Target, a NIPSNAP domain-containing protein: MLVEQRTYTAHPGKWRDYLALYQAEGLELQQRILGRMVGYYTSDSGPLNQIVHLWAYTDLNERAERRARLLAEPRWQAYVARMLPLLQSQESKFLVPAPFFQPQWSGCQEPLHGATGPASTSGPLSTD

Starting binder, a nanobody (VHH): EVQLVESGGGLVQPGGSLRLSCAASGFTIMLEDMYWVRQAPGKGLEWVSEIEADINTKKYPQSVRGRFTISRDNAKNTLYLQMNSLRPEDTAVYYCAKEGGGGFPFFSSGPPFVRGQGTLVTVSS

The two are predicted to dock like this:
């Protein structure tokens, strides 16, 4: 399993505009297609105007397929065109969960066509 | 109809540099996530770089971070991999790739990825 941490730095004063736009036009689509949102945060101290969000995948094959499906959506393409001007910079990294930690996530995941296997090792948040 | 053609491989000394090119046809390179992968002799495929379509984020595994740089020229529909500070363990056939189409799984499992025939990079003294 891998976890992708994505860090967006919005232009000063634009992080609220980013969140509003994401909630209205990006959230449902991204969560449904990627499926395993581990977390979604804004910075409160340290570097300001950042949005930090984390997504879990079984492997890079799953990530690549799910991202290709997301990129093929016209609604996602329209959202990205409106969202990119709000961002000053973007970075991301892949994380490997420590052997003693099993990530948990929220949301409903669409099944991948041809990506069949054992049931998910960690499902939706247990307190749902 | 989708084709990827890698070039720019060759023999280079440790510490040297190479720039790989991947000419794409049958699709628009800027609209898709693009990848470089490599296969060392007798080994499985290893991911070495990604460039995202939507926000243009570039990613590298720790084995190549700081040494390799992915880029693309959307006007030429071409993907690049700049490889600096090359090491003997970088010796491999390098492929550019995208999700979908027919062919081999990108890694040992999962849906098939489209890739070219590859270009050989040999790093030896």
């Amino acid at each position: 399993m891998l976890v992708e941490q994505r860090t967006y730095t919005a232009h000063p004063g634009k992080w609220r505009d980013y969140l509003a736009l994401y909630q209205a036009e990006g959230l449902e689509l991204q969560q449904r297609i990627l499926g395993r949102m581990v977390g979604y945060y804004t910075s409160d101290s340290g570097p300001l105007n950042q949005i930090v969000h984390l997504w879990a995948y079984t492997d890079l094959n799953e990530r690549a397929e799910r991202r290709a499906r997301l990129l093929a959506e016209p609604r996602w393409q329209a959202y990205v065109a409106r969202m990119l001007p709000l961002l000053q910079s973007q970075e991301s990294k892949f994380l490997v969960p420590a052997p003693f930690f099993q990530p948990q996530w929220s949301g409903c995941q669409e099944p991948l066509h041809g990506a069949t296997g054992p049931a998910s090792t960690s499902g939706p948040l247990s307190t749902d | 109809e989708v084709q990827l053609v890698e070039s720019g491989g060759g023999l280079v000394q440790p510490g040297g540099s190479l720039r790989l090119s991947c000419a794409a046809s049958g699709f628009t390179i800027m609209l898709e996530d693009m990848y470089w992968v490599r296969q060392a002799p007798g080994k499985g495929l290893e991911w070495v770089s990604e460039i995202e379509a939507d926000i243009n984020t570039k990613k590298y595994p720790q084995s190549v971070r700081g040494r390799f740089t992915i880029s693309r020229d959307n006007a030429k529909n071409t993907l690049y991999l700049q490889m600096n500070s090359l090491r003997p363990e970088d010796t491999a056939v390098y492929y550019c790739a995208k999700e979908g189409g027919g062919g081999f799984p990108f890694f040992s499992s999962g849906p098939p990825f489209v890739r070219g025939q590859g270009t050989l990079v040999t790093v030896s003294s």

The site spanned helices and strands of the target. Its Arg6, Arg63 and Arg67 formed a basic cluster beside Glu4, while Leu71, Trp76, Val80, Met83, Leu84 and Tyr8 offered largely nonpolar surface. The target also presented a strand from Gln90 to Phe94 and a helical stretch from Leu60 to Ala68. The nanobody met this surface mainly through CDR2, with further contacts from CDR1, CDR3 and framework Trp47. Numbering is sequential along each chain and follows no antibody scheme.

All structures and outcomes here were computed, and none was measured. In each round a script made one or more replacements in the best design so far, called the baseline.

Round 1 tried E50Y in CDR2, and the predicted verdict was a greatly impaired binder. Glu50 had formed a salt bridge with target Arg63, and with tyrosine there the nanobody could not be placed reliably on the target. Losing the charge and adding a bulky ring could both have contributed. The starting design remained the baseline.

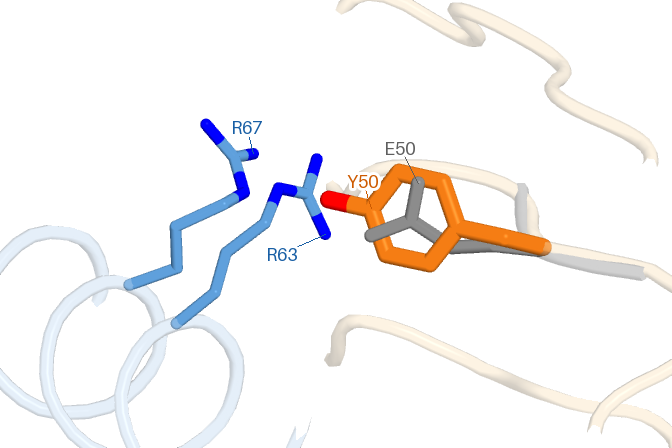
E50Y laid onto the earlier design's pose, with the old side chain in gray, the new one in orange, and target Arg63 and Arg67 in blue. The close-ups each come from a single predicted structure, whose polar contacts are dashed; the discussion ignores those that don't recur across predictions.

In round 2, F106I in CDR3 produced tighter predicted binding than the baseline. Phe106 had only grazed target Asn61, whereas Ile106 made a backbone hydrogen bond to it. Binder Pro105 also came to rest against Asn61, while binder Lys59 lost its packing with target Glu4. The smaller, branched side chain may have let the loop settle closer to the helix. F106I was carried forward.

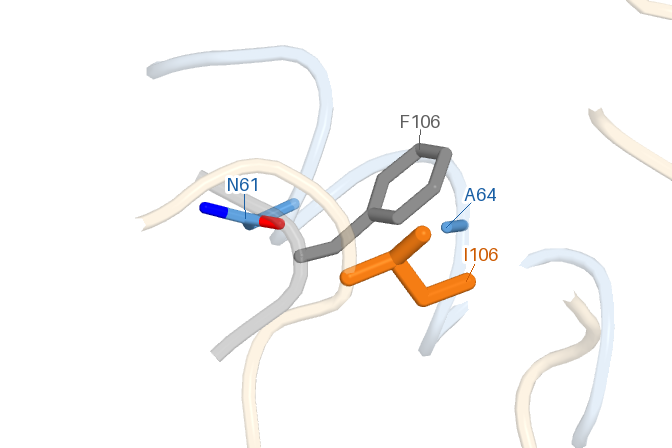
F106I beside target Asn61 and Ala64.

The round 3 binder, bearing I55L, T57I and K59N in CDR2, was predicted to engage the target more tightly than the baseline did. Leu55 kept the old contacts with target Tyr8 and Leu84 and traded packing against Gln90 for the nonpolar Met83. Ile57 lay along target Glu91 and Ser92, as threonine had, and also reached Gln90. Lys59 had paired with target Glu4 and touched Ser92 and Phe94, but its positive charge sat near Arg6 and Arg63. Neutral Asn59 gave up the salt bridge and packing, and hydrogen-bonded to target Ser92, including its backbone.

Better nonpolar fit and less repulsion were both plausible reasons, though no single replacement could be credited. In CDR3, Pro111 took over from Pro105 and Ile106 in contacting target Asn61. All three replacements were kept.

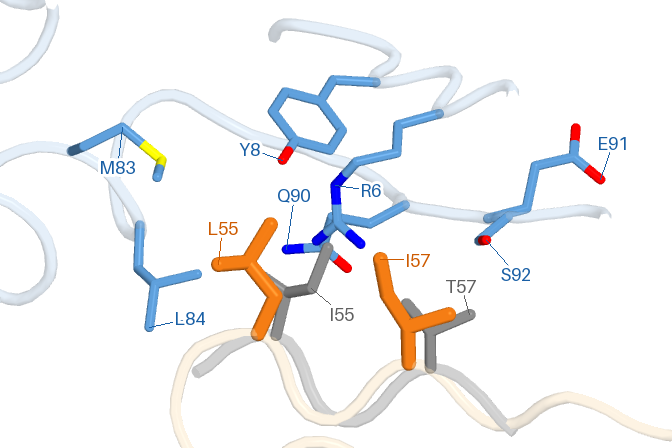
I55L and T57I among target Tyr8, Met83, Leu84 and Gln90 to Ser92.

Round 4 introduced F113I in CDR3, and the computed verdict was an improved binder. Phe113 had rested on target Ala64, but Ile113 made no lasting contact, so any benefit was probably indirect. Binder Asp33 gained packing against target Leu71, Pro105 replaced Pro111 against target Asn61, and binder Glu50 came near the like-charged target Glu4. F113I joined the baseline.

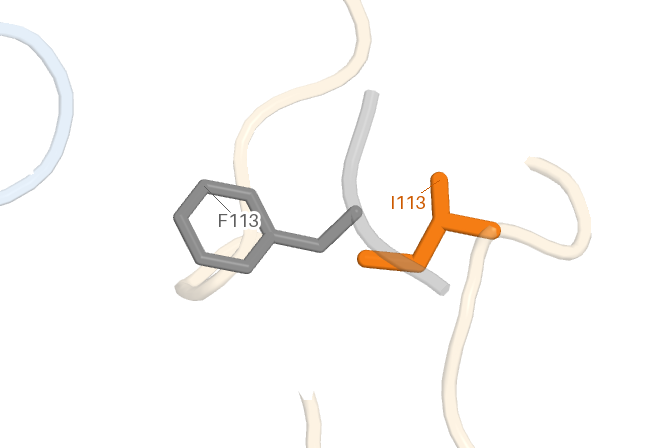
F113I with the old binder laid onto the new pose and no target residue near enough to draw.

In round 5, F107G in CDR3 gave looser predicted binding than the baseline. Phe107 had covered target Leu60 and Asn61 and made a backbone hydrogen bond to Asn61. Glycine held none of these contacts, and the binder shifted on the target. Removing the ring and making the loop more flexible probably cost CDR3 an anchor. Phe107 stayed.

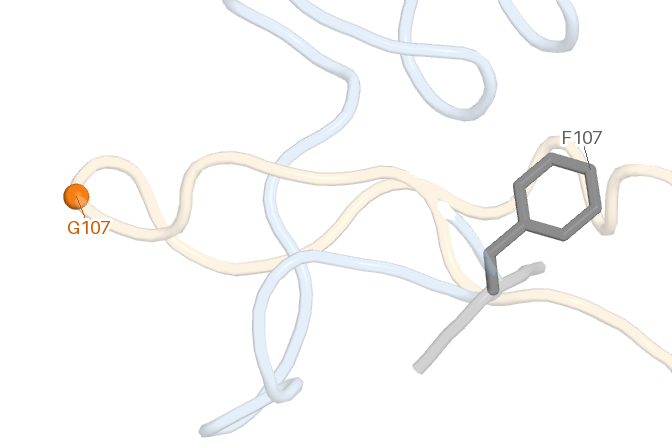
F107G with the old binder laid onto the new pose and no target residue within drawing range.

With D33E in CDR1, the round 6 binder was expected to engage the target far less tightly than the baseline. Asp33 had formed a salt bridge with target Arg67 and touched Leu71. Glu33 kept both and added a bridge to Arg63, so its own contacts did not explain the result. Binder Leu55 and Asn59 lost backbone hydrogen bonds with target Gln90 and Ser92, hinting that the longer side chain disturbed CDR2. The replacement was dropped.

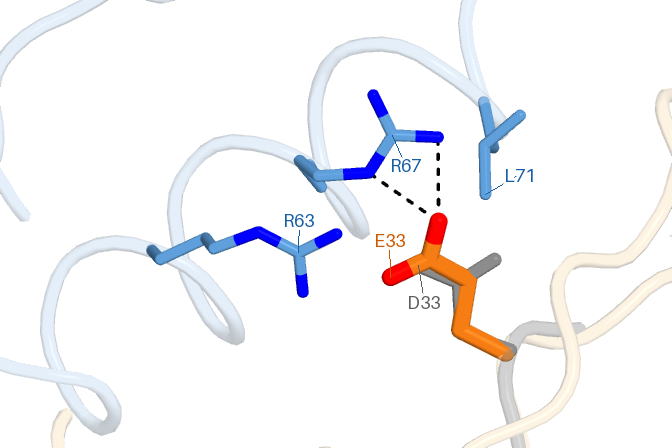
D33E with target Arg63, Arg67 and Leu71.

Round 7 combined I57L in CDR2 with E99N and G103L in CDR3, and the prediction was a severely impaired binder. Leu57 kept target Gln90 and Glu91 but lost Ser92. Asn99 removed a negative charge near target Glu65, along with the packing against Glu65 and Ala68. Gly103 had skimmed target His113, and Leu103 merely brushed Asn61 and Ala64. Lost packing may have outweighed the electrostatic relief, but the replacements could not be judged separately. None was kept.

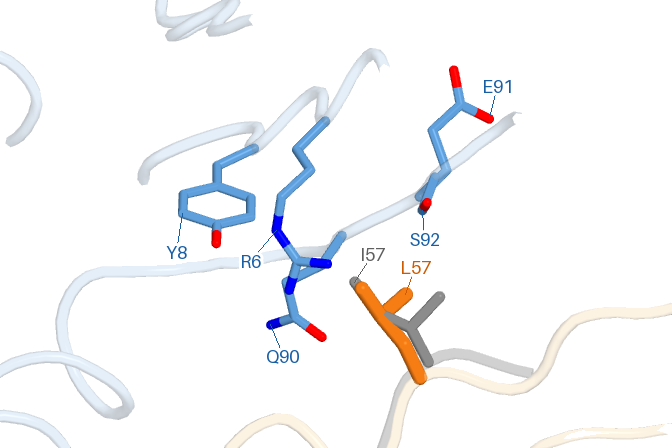
I57L with target Arg6, Tyr8 and Gln90 to Ser92.

In round 8, I57Y in CDR2 produced much looser modelled binding than the baseline. Tyrosine lay against target Gln90, Glu91 and Ser92 just as isoleucine had, so these contacts left the large drop unexplained. Binder Leu55 did lose its backbone hydrogen bond to target Gln90, possibly because the ring altered how the loop met the strand. Ile57 was retained.

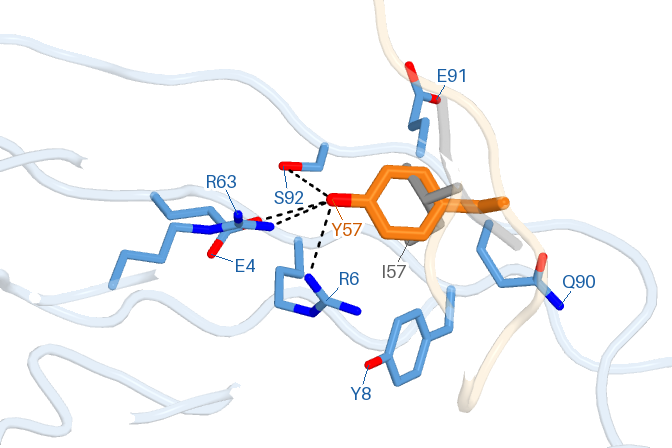
I57Y near target Glu4, Arg6, Tyr8, Arg63 and Gln90 to Ser92.

The round 9 binder, bearing L55M in CDR2, was predicted to engage the target about as tightly as the baseline. Methionine preserved leucine's contacts with target Tyr8, Met83 and Leu84 and the backbone hydrogen bond to Gln90, and added packing against Gln90. This patch seemed to accept either medium-sized nonpolar side chain. The baseline kept Leu55.

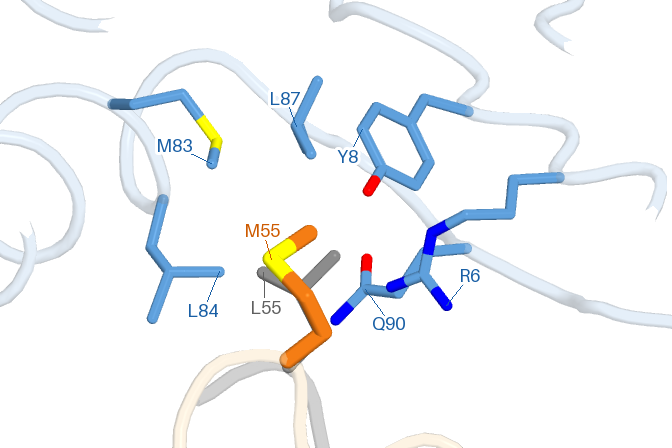
L55M among target Tyr8, Met83, Leu84, Leu87 and Gln90.

Round 10 brought together E50I and D54N in CDR2 and F107N in CDR3, and the computed verdict was an impaired binder. Ile50 exchanged the salt bridge with target Arg63 for packing against Phe94. Asn54 still touched target Val80 but lacked aspartate's bridge to Arg67, hydrogen bond to Trp76 and contact with Leu71. Asn107 hydrogen-bonded to target Asn61 without replacing the ring's packing there and at Leu60. Any of these losses might have mattered, and the set was discarded.

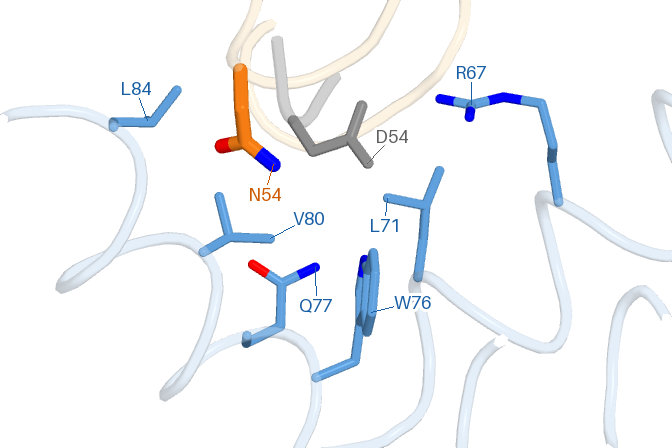
D54N with target Arg67, Leu71, Trp76 and Val80.

In round 11, E52S in CDR2 led to far looser predicted binding than the baseline. Glu52 had formed salt bridges with target Arg6, Arg63 and Arg67, despite lying near Glu4. The serine variant yielded no trustworthy binding arrangement. A short, neutral side chain presumably could neither reach across the arginine cluster nor offset its charge. Glu52 stayed.

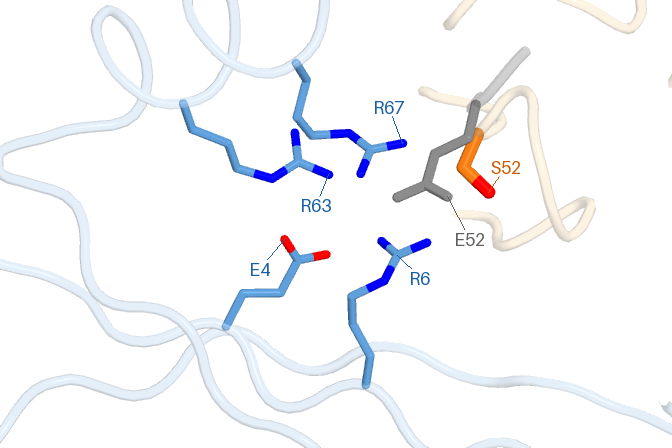
E52S with target Glu4, Arg6, Arg63 and Arg67.

Carrying D33Q in CDR1, the round 12 binder was expected to hold the target much less tightly than the baseline. Gln33 still touched target Leu71 but lost the salt bridge to Arg67. Binder Glu52 and Ala53 also lost their packing against target Arg67 and Leu71, respectively. Since glutamate had fared badly too, the position seemed sensitive to length and not only to charge. D33Q was not kept.

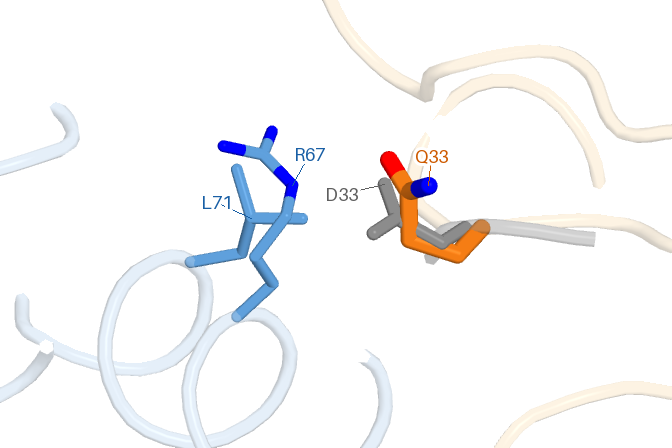
D33Q beside target Arg67 and Leu71.

Round 13 tried D33N in CDR1 with E52D and N59K in CDR2, and the predicted verdict was a greatly impaired binder. The modelled complex was too uncertain for new contacts to be read. Chemically, the replacements neutralized one partner of target Arg67, shortened the acid serving the arginine cluster, and restored a positive charge where Asn59 had bonded to the backbone of target Ser92. Each could have worsened the match to this basic surface. The baseline was unchanged.

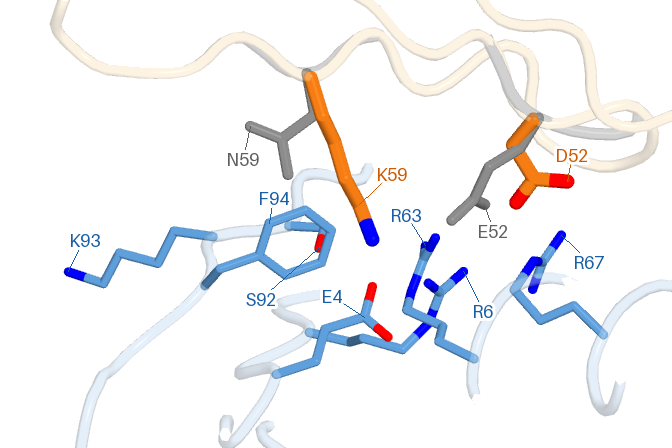
E52D and N59K laid onto the earlier design's pose, with target Glu4, Arg6, Arg63, Arg67, Ser92 and Phe94.

In round 14, D33N alone produced much looser computed binding than the baseline. Asparagine is close to aspartate in size but uncharged, and the salt bridge and packing gave way to glancing contact with target Arg67, Ala68 and Leu71. Binder Tyr35 also left target Ala64. This suggested that aspartate's shape was not enough without its charge, and Asp33 was retained.

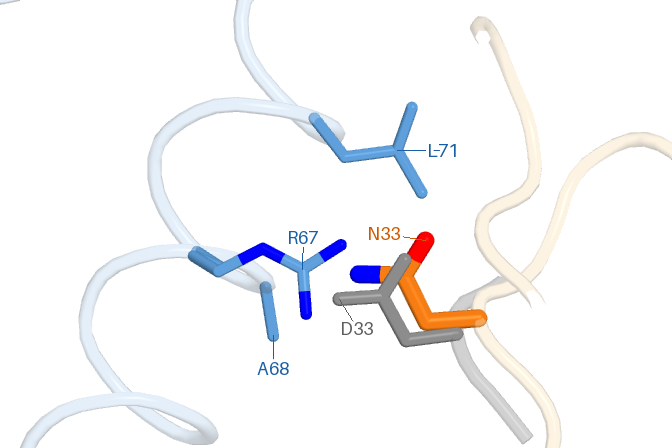
D33N with target Arg67, Ala68 and Leu71.

The round 15 binder, bearing Y35H in CDR1 and G103S and P105Y in CDR3, was predicted to engage the target far less tightly than the baseline. His35 lost tyrosine's contact with target Ala64, and Ser103 lost glycine's faint contact with target His113. Tyr105 lay against target Asn61 as proline had and gained a backbone hydrogen bond to it, while binder Phe107 lost its own. A poorer fit along the helix seemed likely, though it could not be traced to one replacement. All were dropped.

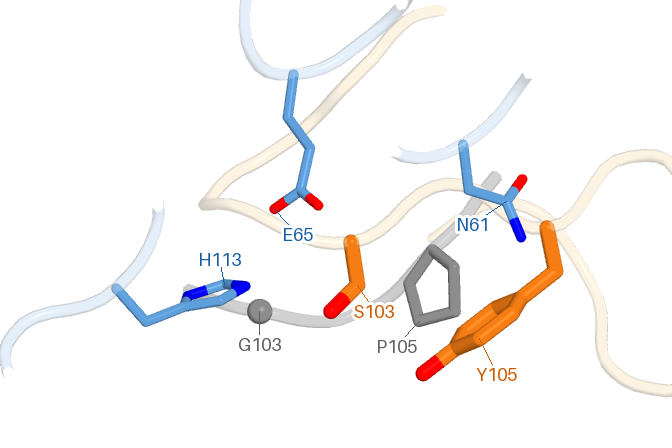
P105Y and G103S near target Asn61, Glu65 and His113.

Round 16 made E50D in CDR2, and the modelled verdict was an impaired binder. Asp50 kept the negative charge but lost the salt bridge to target Arg63, only brushing that residue and Phe94. Being one methylene shorter, it probably lacked the necessary reach. Glu50 stayed.

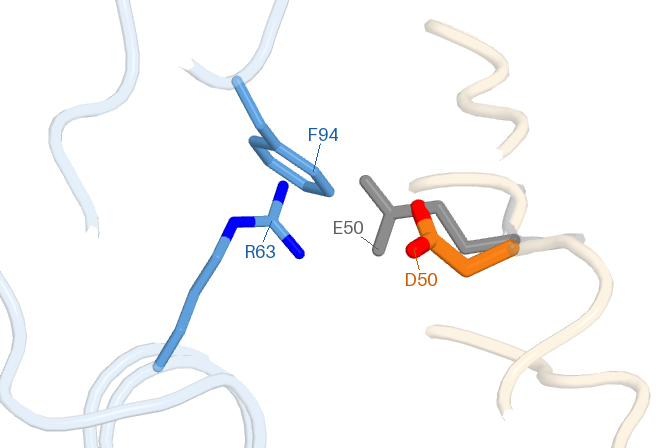
E50D with target Arg63 and Phe94.

In round 17, E52D and L55W in CDR2 with P105T in CDR3 gave far looser predicted binding than the baseline. Glu52 had bridged the target's arginines, Leu55 had sat against target Tyr8, Met83 and Leu84, and Pro105 had touched target Asn61. No dependable placement emerged for the variant. The shorter acid or the bulky indole might have been responsible, but none of these replacements was tested alone, and none was carried forward.

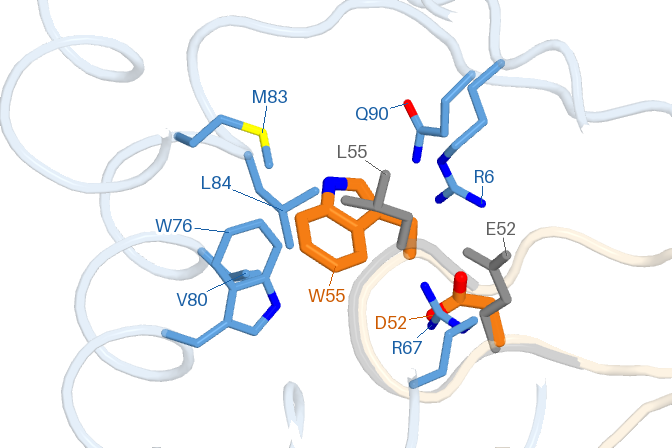
L55W and E52D laid onto the earlier design's pose, with target Arg6, Arg67, Trp76, Val80, Met83, Leu84 and Gln90.

The best design overall came from round 4 and carried I55L, T57I, K59N, F106I and F113I. It was predicted to bind far better than the starting nanobody, with moderate confidence in the modelled interface.

Final binder: EVQLVESGGGLVQPGGSLRLSCAASGFTIMLEDMYWVRQAPGKGLEWVSEIEADLNIKNYPQSVRGRFTISRDNAKNTLYLQMNSLRPEDTAVYYCAKEGGGGFPIFSSGPPIVRGQGTLVTVSS

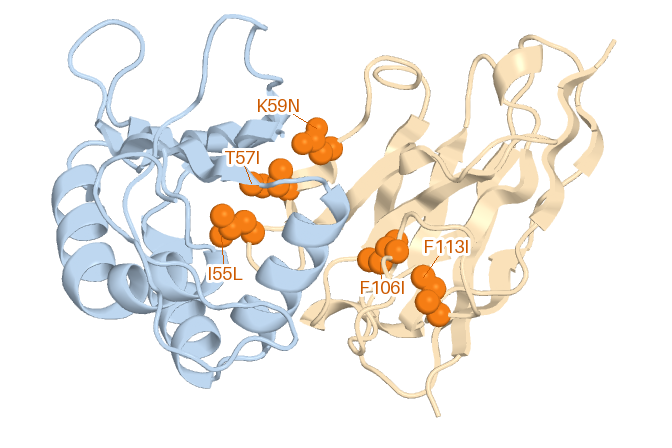
The whole final complex, with the target in pale blue, the binder in pale orange and the side chains that differ from the start as orange spheres.

Above all, the predictions favored acids of suitable length facing the target's arginines: binder Asp33 at Arg67, Glu50 at Arg63, and Glu52 amid Arg6, Arg63 and Arg67. Binder Asp54 also paired with target Arg67, although its contribution was never isolated. Around this core, they favored leucine or methionine at binder position 55 for the nonpolar patch, with isoleucine at 57 and a neutral hydrogen-bonding asparagine at 59 along the target strand, a combination that arrived as a set. In CDR3 they favored keeping the Phe107 ring against target Leu60 and Asn61, and isoleucine over phenylalanine at 106 and 113. Binder Tyr35 and Trp47 supplied further aromatic packing, but neither was tested alone.

The predictions argued against neutralizing or resizing the acids at binder positions 33, 50 and 52, placing tyrosine at 57, and stripping the side chain from 107. An extra salt bridge was no assurance of a predicted gain, and several disfavored variants had lost backbone hydrogen bonding between CDR2 and the target strand at Gln90 or Ser92.